# Changing an antibody Fv against a NIPSNAP protein

The binder covered a surface of helices and strands on an Actinomycetes NIPSNAP domain-containing protein, where charged side chains lay among hydrophobic ones.

Target: MIHELREYRALPGRAEDLHRRFADDTLALFAEFGLQVEGFWHEAGNRARIVYLLAFPDLEAADAHWARFQADPRWRALKARTESDGPLISEIRSTFLITPAYARS

Starting Fv: VH: QVQLVQSGAEVKKPGSSVKVSCKASGGTFSGFAFSWVRQAPGQGLEYLGYIDLYDGKTNYNEKFKGRVTITADKSTSTAYMELSSLRSEDTAVYYCARALIDFELDIIYIDVWGQGTMVTVSS VL: DVVMTQSPLSLPVTLGQPASISCRSSQSLDPRVLNYVLNWFQQRPGQSPRRLIYKTYLRDSGVPDRFSGSGSGTDFTLKISRVEAEDVGVYYCMQSEQFPLTFGQGTKLEIK

Here is the predicted structure of the unmutated complex.
């Protein structure tokens, strides 16, 4: 089991558009493609900073699931439509995380 | 996992064209791209361009624009690269490669390579 | 185009000893997206390239843990903790941030 921490910063004035895209469309697609969300948050007092945690069996699965999602015509059309007036996101950080032995239950 | 199998070696005269095929098997190609990279004898690697299998759009290294054409047939999972107006310096091994497109970040990277196709241009 | 410069170009190593290969880009690679843009390939004699490291530090499937990648900005490193006989070949870095994709010149690793 490996986790991926994703940290997004929305561009000024675009945070609610980004939240809407996640809420209305993107999270459902994540579930369909095996991008298993274990937590989804925004920074307290700052809706422009979104953080979520994904779980995968291993890194190979993570790569495969992301590739299938990025290839999906519905996602491609959604990104194009929602970003027709410019991008929503200024920064993305991804960190893959390994559970050390002492923290396994 | 995916395997890329390329067409056989070719010997060509200057001024002619060559078309190399690359067939993918053993995996999905949905949302990937075919990239083409060459390696002249004893030299490093040089990127030619790609075709996006989703929409058929191509992007070519400016160095080869006007001489390179990349196409694909989705029904056979086969990509093609054609290089025209061949010169002796085009003698190289030509590789196809699967390119992963991160559409969220607009980043492209190569993960799987074909076996290579030797193209020799000589008079 | 982004120019990738590898050092050294020739790397003779005693079996079992560590090896380190440097790759430098002519401009900073995507400071917004840490660790996503630098890749390392191995080309054994007579073979096509094989991906070793992608996203700067992630080992591809089947790559031994003696290989590691690191770096950011303009400076990137591939390390082999203990060189084995099967590690002979040419190693290339490649940047994925800007089109066209560009490779370093290659580093030929040999057992001395």
């Amino acid at each position: 089991m490996i986790h991926e921490l994703r940290e997004y910063r929305a561009l000024p004035g675009r945070a609610e558009d980004l939240h809407r895209r996640f809420a209305d469309d993107t999270l459902a697609l994540f579930a369909e493609f095996g991008l298993q969300v274990e937590g989804f948050w925004h920074e307290a007092g700052n809706r422009a900073r979104i953080v979520y945690l994904l779980a995968f069996p291993d890194l190979e699965a993570a790569d495969a699931h992301w590739a299938r999602f990025q290839a999906d015509p519905r996602w491609r059309a959604l990104k194009a439509r929602t970003e027709s007036d410019g991008p929503l996101i200024s920064e993305i950080r991804s960190t893959f995380l390994i559970t050390p032995a002492y923290a396994r239950s | 996992q995916v395997q890329l199998v390329q067409s056989g070696a070719e010997v060509k005269k200057p001024g002619s064209s060559v078309k190399v095929s690359c067939k993918a098997s053993g995996g999905t190609f949905s949302g990937f791209a075919f990239s083409w990279v060459r390696q002249a004898p004893g030299q490093g690697l040089e990127y030619l361009g790609y075709i996006d299998l989703y929409d058929g759009k191509t992007n070519y290294n400016e160095k080869f624009k006007g001489r390179v054409t990349i196409t694909a047939d989705k029904s056979t999972s086969t990509a093609y690269m054609e290089l025209s107006s061949l010169r002796s310096e085009d003698t190289a091994v030509y590789y196809c490669a699967r390119a992963l497109i991160d559409f969220e970040l607009d980043i492209i990277y190569i993960d799987v390579w074909g076996q290579g196709t030797m193209v020799t241009v000589s008079s | 185009d982004v120019v990738m410069t590898q050092s050294p170009l020739s790397l003779p190593v005693t079996l079992g000893q560590p090896a380190s290969i440097s790759c430098r880009s002519s401009q900073s690679l995507d400071p917004r997206v840490l660790n996503y843009v630098l890749n390392w390939f191995q080309q054994r004699p007579g073979q096509s390239p094989r991906r070793l490291i992608y996203k700067t530090y992630l080992r591809d499937s089947g790559v031994p843990d003696r290989f590691s990648g690191s770096g950011s900005g303009t400076d990137f490193t591939l390390k082999i903790s203990r060189v084995e006989a099967e590690d002979v070949g040419v190693y290339y870095c490649m940047q994925s941030e800007q089109f066209p994709l560009t490779f370093g010149q290659g580093t030929k690793l040999e057992i001395k």

All structures and outcomes here were computed, not measured in a laboratory. Numbering runs sequentially along each chain, and residues without a VH or VL label belong to the target.

## Step 1

The changes were F to W at VH position 103 and R to T at VL position 32. The phenylalanine had rested against R76 and K79, with backbone hydrogen bonds to Q70 and K79; the arginine had grazed S90 through I92.

With these changes, the complex was predicted to be less stable, so the start remained the working design. No reliable pose emerged to explain why.

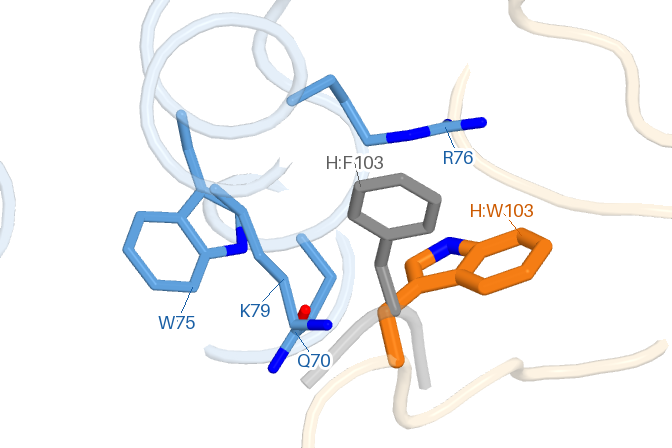
VH F to W at 103 near Q70, W75, R76 and K79, with the old side chain gray, the new orange and target residues blue. Each close-up shows one of several predicted models, with close polar atoms joined by dashes; the discussion ignores those that don't recur across predictions.

## Step 2

E to S at VH position 104 replaced a glutamate that had formed a salt bridge with R6, hydrogen-bonded to Y8 and Q70, and lain against Y8, W75 and I92.

Once this change was made, the Fv was expected to bind worse, and it was dropped. Its placement was uncertain, but serine probably lacked the reach and charge for R6.

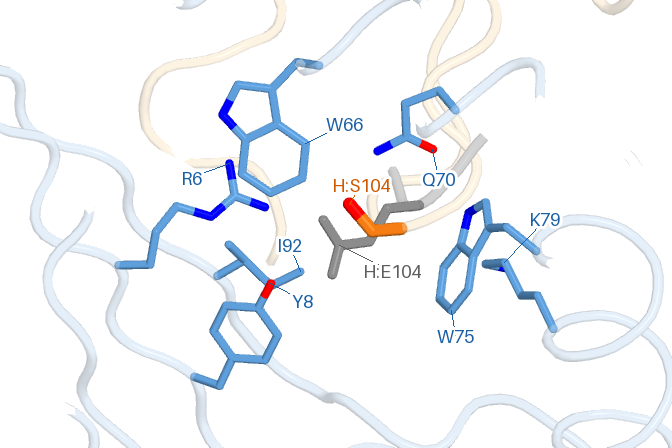
VH E to S at 104, with R6, Y8, W75 and I92.

## Step 3

D to N at VH position 102 came with P to K at VL position 31. The aspartate had hydrogen-bonded to Q70; the proline had no consistent partner.

Predicted engagement was enhanced, and both changes entered the working design. The asparagine only brushed Q70, and the lysine S90. VL L34 gained a backbone-to-backbone hydrogen bond with I92, while VL Y36 lost its bond to S94. The loop may have settled better against the strand.

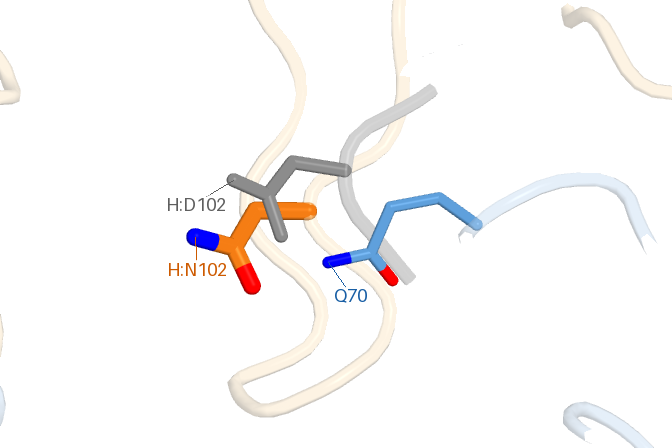
VH D to N at 102, beside Q70.

## Step 4

Y to V at VH position 54 was paired with Y to H at VL position 57. The first tyrosine had leaned on P73 and R76; the second had hydrogen-bonded to the F96 backbone.

The resulting Fv was modelled as about as tight a binder as the working design, which stayed. Valine met A71 and R76, while histidine made no lasting contact, suggesting neither tyrosine was essential.

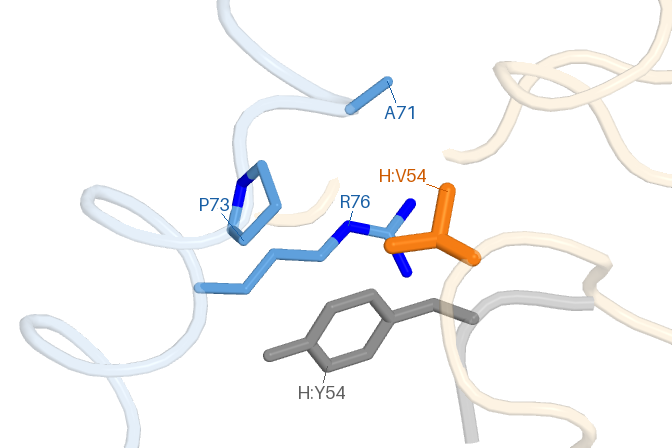
VH Y to V at 54, with A71, P73 and R76.

## Step 5

VH received Y to Q at position 54 and E to F at position 104. The tyrosine had touched P73 and R76, and the glutamate R6, Y8, W75 and I92.

In this variant, predicted binding was far weaker, and neither change was kept. No dependable pose was found, though losing the glutamate was again a plausible cost.

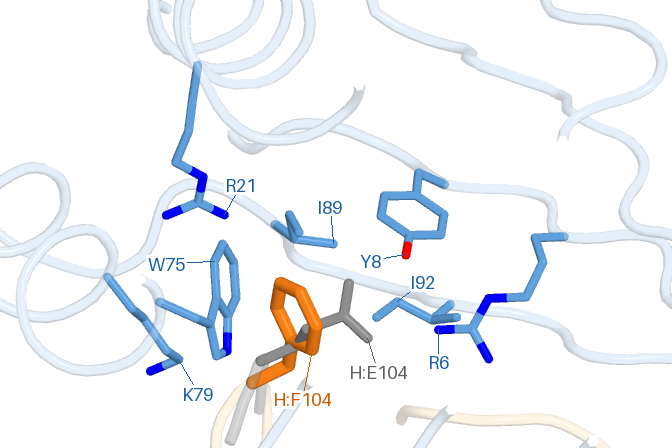
VH E to F at 104, with R6, Y8, W75 and I92.

## Step 6

VH took G to I at position 31 and L to R at 105; VL took D to V at 30 and L to P at 34. The glycine had skimmed A71 and R76, VH L105 had touched I92, and the aspartate had no steady partner. VL L34 had contacted E91 through R93.

The complex was computed to be far less stable, and the set was discarded. The pose was unresolved, but proline, lacking an amide hydrogen, may have broken the backbone pairing with I92.

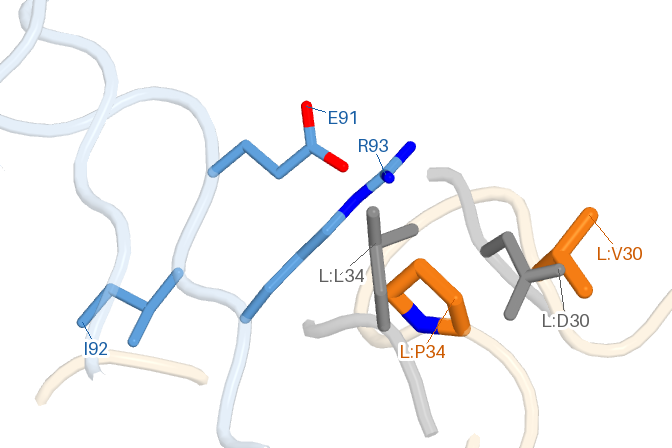
VL L to P at 34 and D to V at 30, with E91, I92 and R93.

## Step 7

L to A at VH position 105 accompanied VL changes of R to H at 32, Y to D at 54 and K to A at 55. The leucine had touched I92, the arginine had paired with that residue's backbone, the tyrosine had hydrogen-bonded to D63, and the lysine had grazed S94 and F96.

This Fv was predicted to bind far worse and was set aside. Without a trustworthy pose, repulsion between the new aspartate and D63 remained a guess.

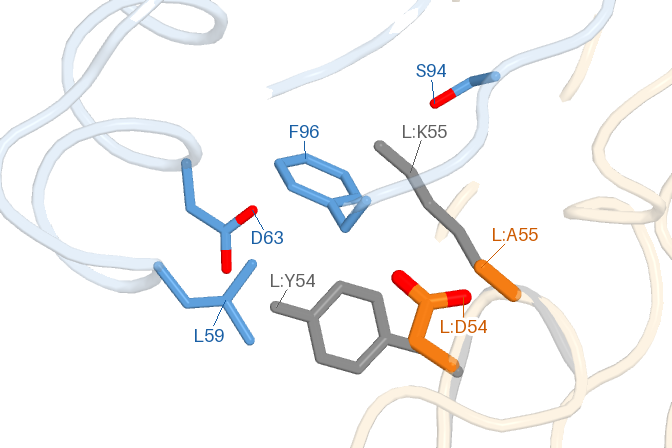
VL Y to D at 54 and K to A at 55, overlaid on the earlier pose near L59, D63, S94 and F96.

## Step 8

In VH, Y to Q at position 54 joined D to I at position 106. The tyrosine had covered P73 and R76; the aspartate had formed a salt bridge with K79.

Modelled engagement was greatly impaired, and the working design stood. The variant could not be placed reliably. Losing the charge pair may have hurt, although the glutamine could also have contributed.

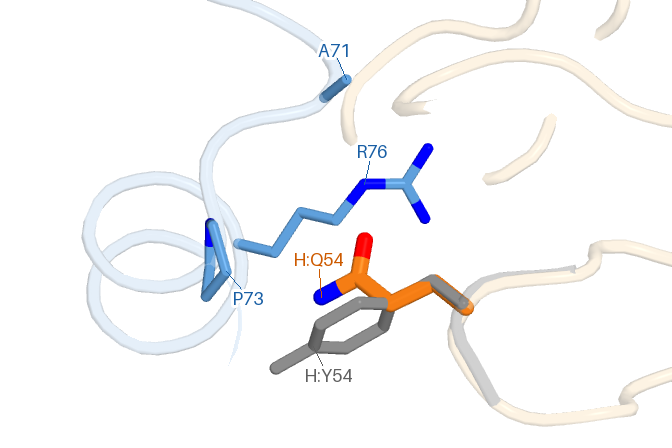
VH Y to Q at 54, overlaid on the earlier pose near A71, P73 and R76.

## Step 9

VL received V to A at position 33 and Y to A at position 36. The valine had brushed I92, and the tyrosine had rested on S94.

The result was a tighter predicted binder and became the working design. VL A33 still brushed I92, while VL A36 made no steady contact. These contacts did not explain the gain.

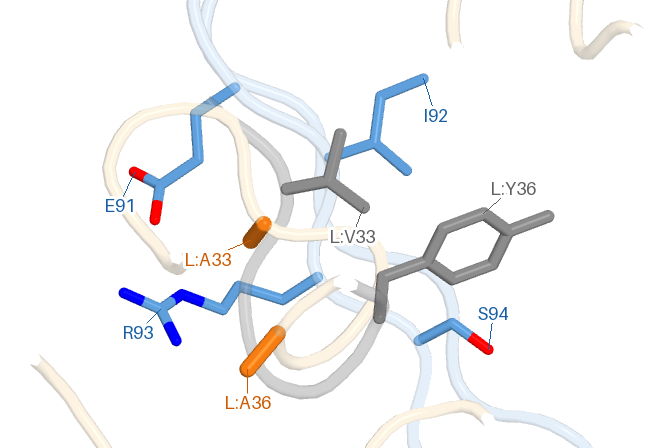
VL Y to A at 36 and V to A at 33, along E91 through S94.

## Step 10

F to P at VH position 103 came with A to V at VL position 33. The phenylalanine had lain against W75 and R76, with backbone hydrogen bonds to Q70 and K79; the alanine had grazed I92.

In this variant, computed binding was far weaker, and it was dropped. Proline touched Q70 and W75 without either hydrogen bond, and valine grazed I92. The lost bonds or the restored VL bulk could have been responsible.

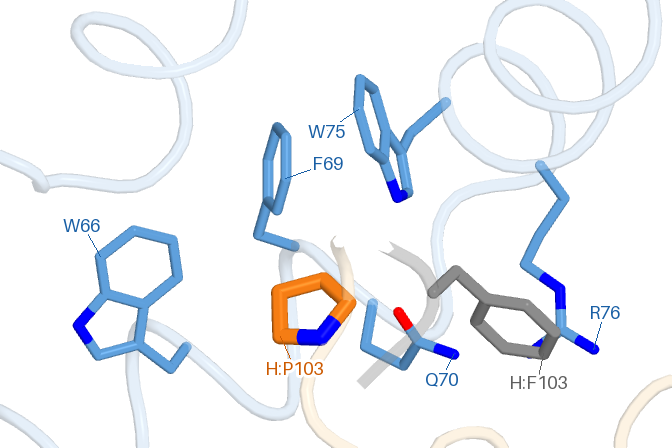
VH F to P at 103, with Q70, W75 and R76.

## Step 11

L to F at VH position 105 enlarged a side chain that had sat against I89 and I92.

The complex was predicted to be about as stable as before, so leucine stayed. The ring additionally reached S90 and E91, but VH F103 lost its Q70 hydrogen bond and VH E104 its packing with Y8 and W75. Gains and losses perhaps cancelled.

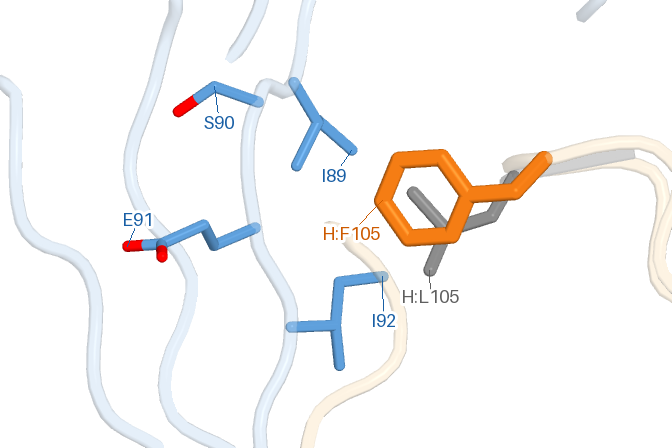
VH L to F at 105, along I89 through I92.

## Step 12

VL took K to T at position 55 and Y to E at position 57. The lysine had no regular contact; the tyrosine had skimmed S94 through F96.

The Fv was expected to bind far worse, and neither change was retained. With no credible pose and such light earlier contacts, the cause was unclear.

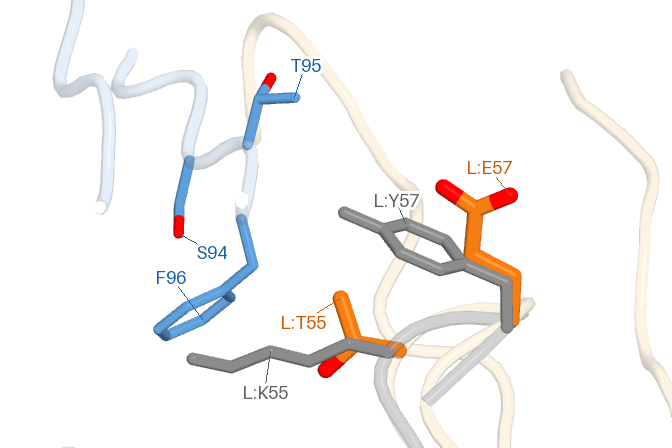
VL Y to E at 57 and K to T at 55, overlaid on the earlier pose near S94, T95 and F96.

## Step 13

E to L at VH position 104 replaced the glutamate that had bonded to R6 and Y8 and packed beside W75 and I92.

Predicted engagement was severely impaired, so glutamate stayed. Leucine kept W75 and I92 but lost the polar partners, and VH F103 lost its Q70 hydrogen bond while gaining packing with K79. Hydrophobic contact alone seemed insufficient here.

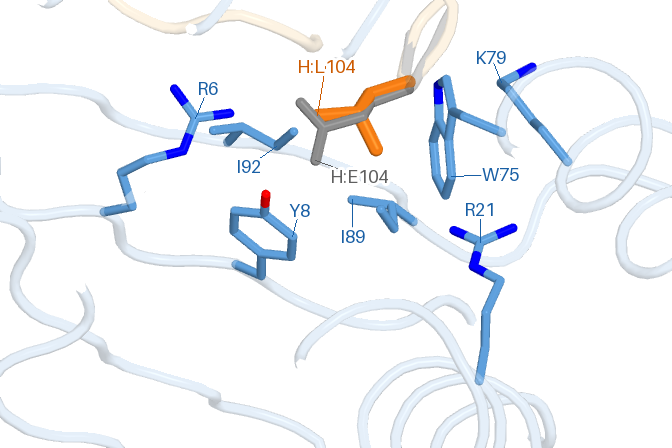
VH E to L at 104, with R6, Y8, W75 and I92.

## Step 14

F to P at VH position 103 was combined with A to I at VL position 33. The phenylalanine had engaged Q70, W75, R76 and K79; the alanine had brushed I92.

The result was modelled as a far looser binder and was discarded. Proline lay among W66, F69, Q70 and W75, while isoleucine only brushed I92. Missing backbone hydrogen bonds and added VL bulk were again both possible causes.

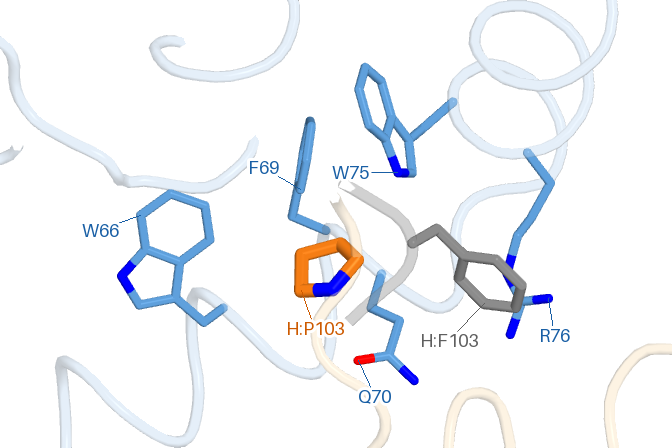
VH F to P at 103, with W66, F69, Q70 and W75.

## Step 15

VH received L to R at position 100, F to P at 103 and L to F at 105; VL received A to M at 36. VH L100 had grazed A67, VH F103 had engaged Q70, W75, R76 and K79, and VH L105 had touched I89 and I92. The alanine had no steady partner.

In this variant, predicted binding was stronger, and all four changes were carried forward. Arginine formed a salt bridge with D63, phenylalanine spanned I89 through I92, and methionine met I92 and S94. Proline touched Q70 and kept the K79 backbone hydrogen bond, while VH I101 gained one to R76. VH E104 left R6 and Y8 for K79. The loop apparently found another fit, for which no single change could be credited.

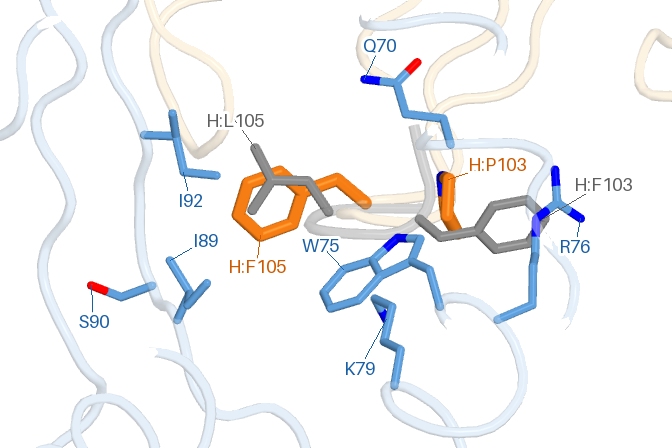
VH F to P at 103 and L to F at 105, with Q70, K79, I89 and I92.

## Step 16

D to E at VH position 52 joined VL changes of Y to I at 54, Y to F at 57 and L to I at 58. The aspartate had paired with R76, the tyrosines had hydrogen-bonded to D63 and the F96 backbone respectively, and the leucine had touched L59 and F96.

The complex was predicted to be far less stable, and the working design stood. Glutamate preserved the salt bridge, but both hydrogen bonds vanished and VL I58 reached only L59. The accumulated VL losses seemed the likelier cause.

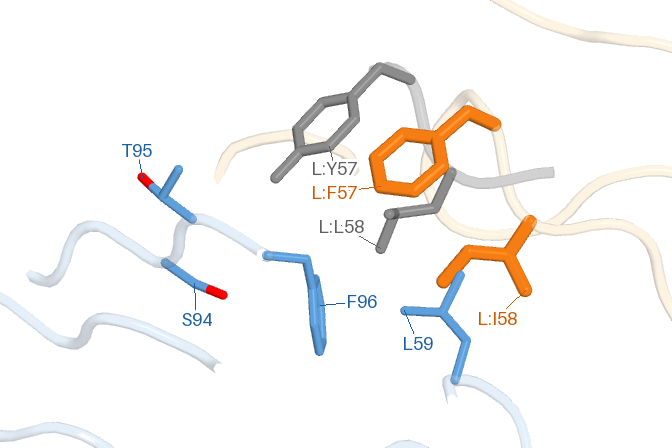
VL L to I at 58 and Y to F at 57, with L59 and F96.

## Step 17

VH took I to E at position 101, P to Q at 103 and F to T at 105; VL took R to M at 32. In order, the old residues had contacted R76, Q70 and K79, the I89 to I92 stretch, and the I92 backbone.

The Fv was computed to bind far worse and was dropped. Glutamate formed salt bridges with R76 and K79, glutamine met W66, F69 and W75, and methionine kept the backbone pairing. Threonine scarcely reached K79 and I92, so lost hydrophobic cover may have outweighed the new charge pairs.

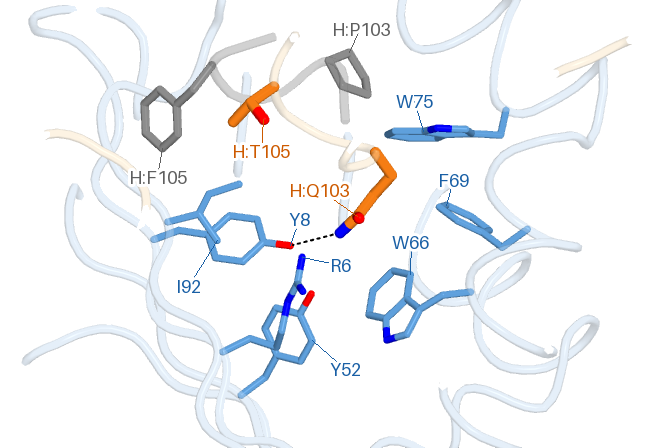
VH P to Q at 103 and F to T at 105 near W66, F69, W75 and I92, with the old binder overlaid on the new pose.

## Step 18

G to V at VH position 31 replaced a glycine that had lightly touched A71.

Predicted engagement was enhanced, and the change was kept. Valine made no consistent contact itself, but VH F32 gained packing against R68 and A71, suggesting an indirect effect on loop shape.

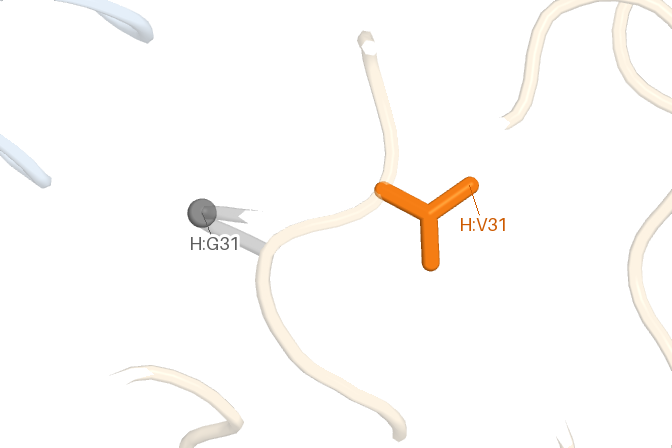
VH G to V at 31, with the old binder overlaid on the new pose.

## The final design

Step 18 gave the best design, with a confidently modelled interface and far better predicted binding than the start. It carried VH V31, R100, N102, P103 and F105, and VL K31, A33 and M36.

Final Fv: VH: QVQLVQSGAEVKKPGSSVKVSCKASGGTFSVFAFSWVRQAPGQGLEYLGYIDLYDGKTNYNEKFKGRVTITADKSTSTAYMELSSLRSEDTAVYYCARARINPEFDIIYIDVWGQGTMVTVSS VL: DVVMTQSPLSLPVTLGQPASISCRSSQSLDKRALNMVLNWFQQRPGQSPRRLIYKTYLRDSGVPDRFSGSGSGTDFTLKISRVEAEDVGVYYCMQSEQFPLTFGQGTKLEIK

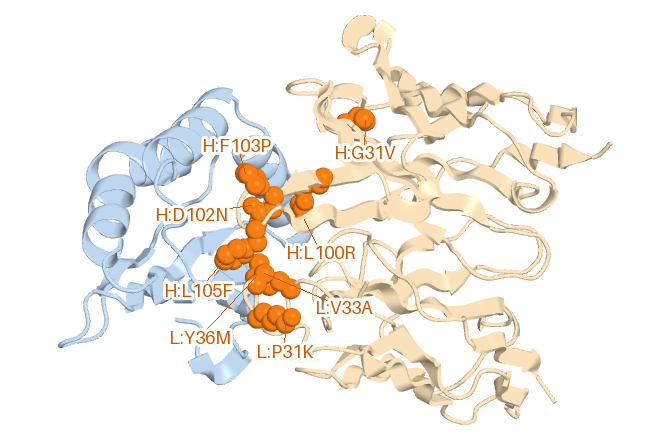
The final complex, with the target pale blue, the binder pale orange and changed side chains as orange spheres.

## What the predictions favored

Around I92, the predictions favored a large hydrophobic residue at VH 105 and backbone pairing from VL 32 and 34, with a small residue between them. Nearby, the best design used VL M36 against I92 and S94, VL L58 against L59 and F96, and VL Y54 to hydrogen-bond with D63.

On the helices, they favored aromatic packing from VH F32, an acid at VH 52 facing R76, and backbone hydrogen bonds to R76 and K79. VH R100 ended against A67, without its earlier salt bridge. Glutamate outperformed every replacement at VH 104, although those comparisons preceded its move away from R6 to lie near the like-charged E83.

The predictions argued against uncharged residues at VH 104. Less certainly, because the changes came in groups, they disfavored small or polar residues at VH 105, proline at VL 34, and removing VH D106 or VL Y54. Proline at VH 103 was favored only alongside other changes, in a loop that kept its backbone hydrogen bond to K79.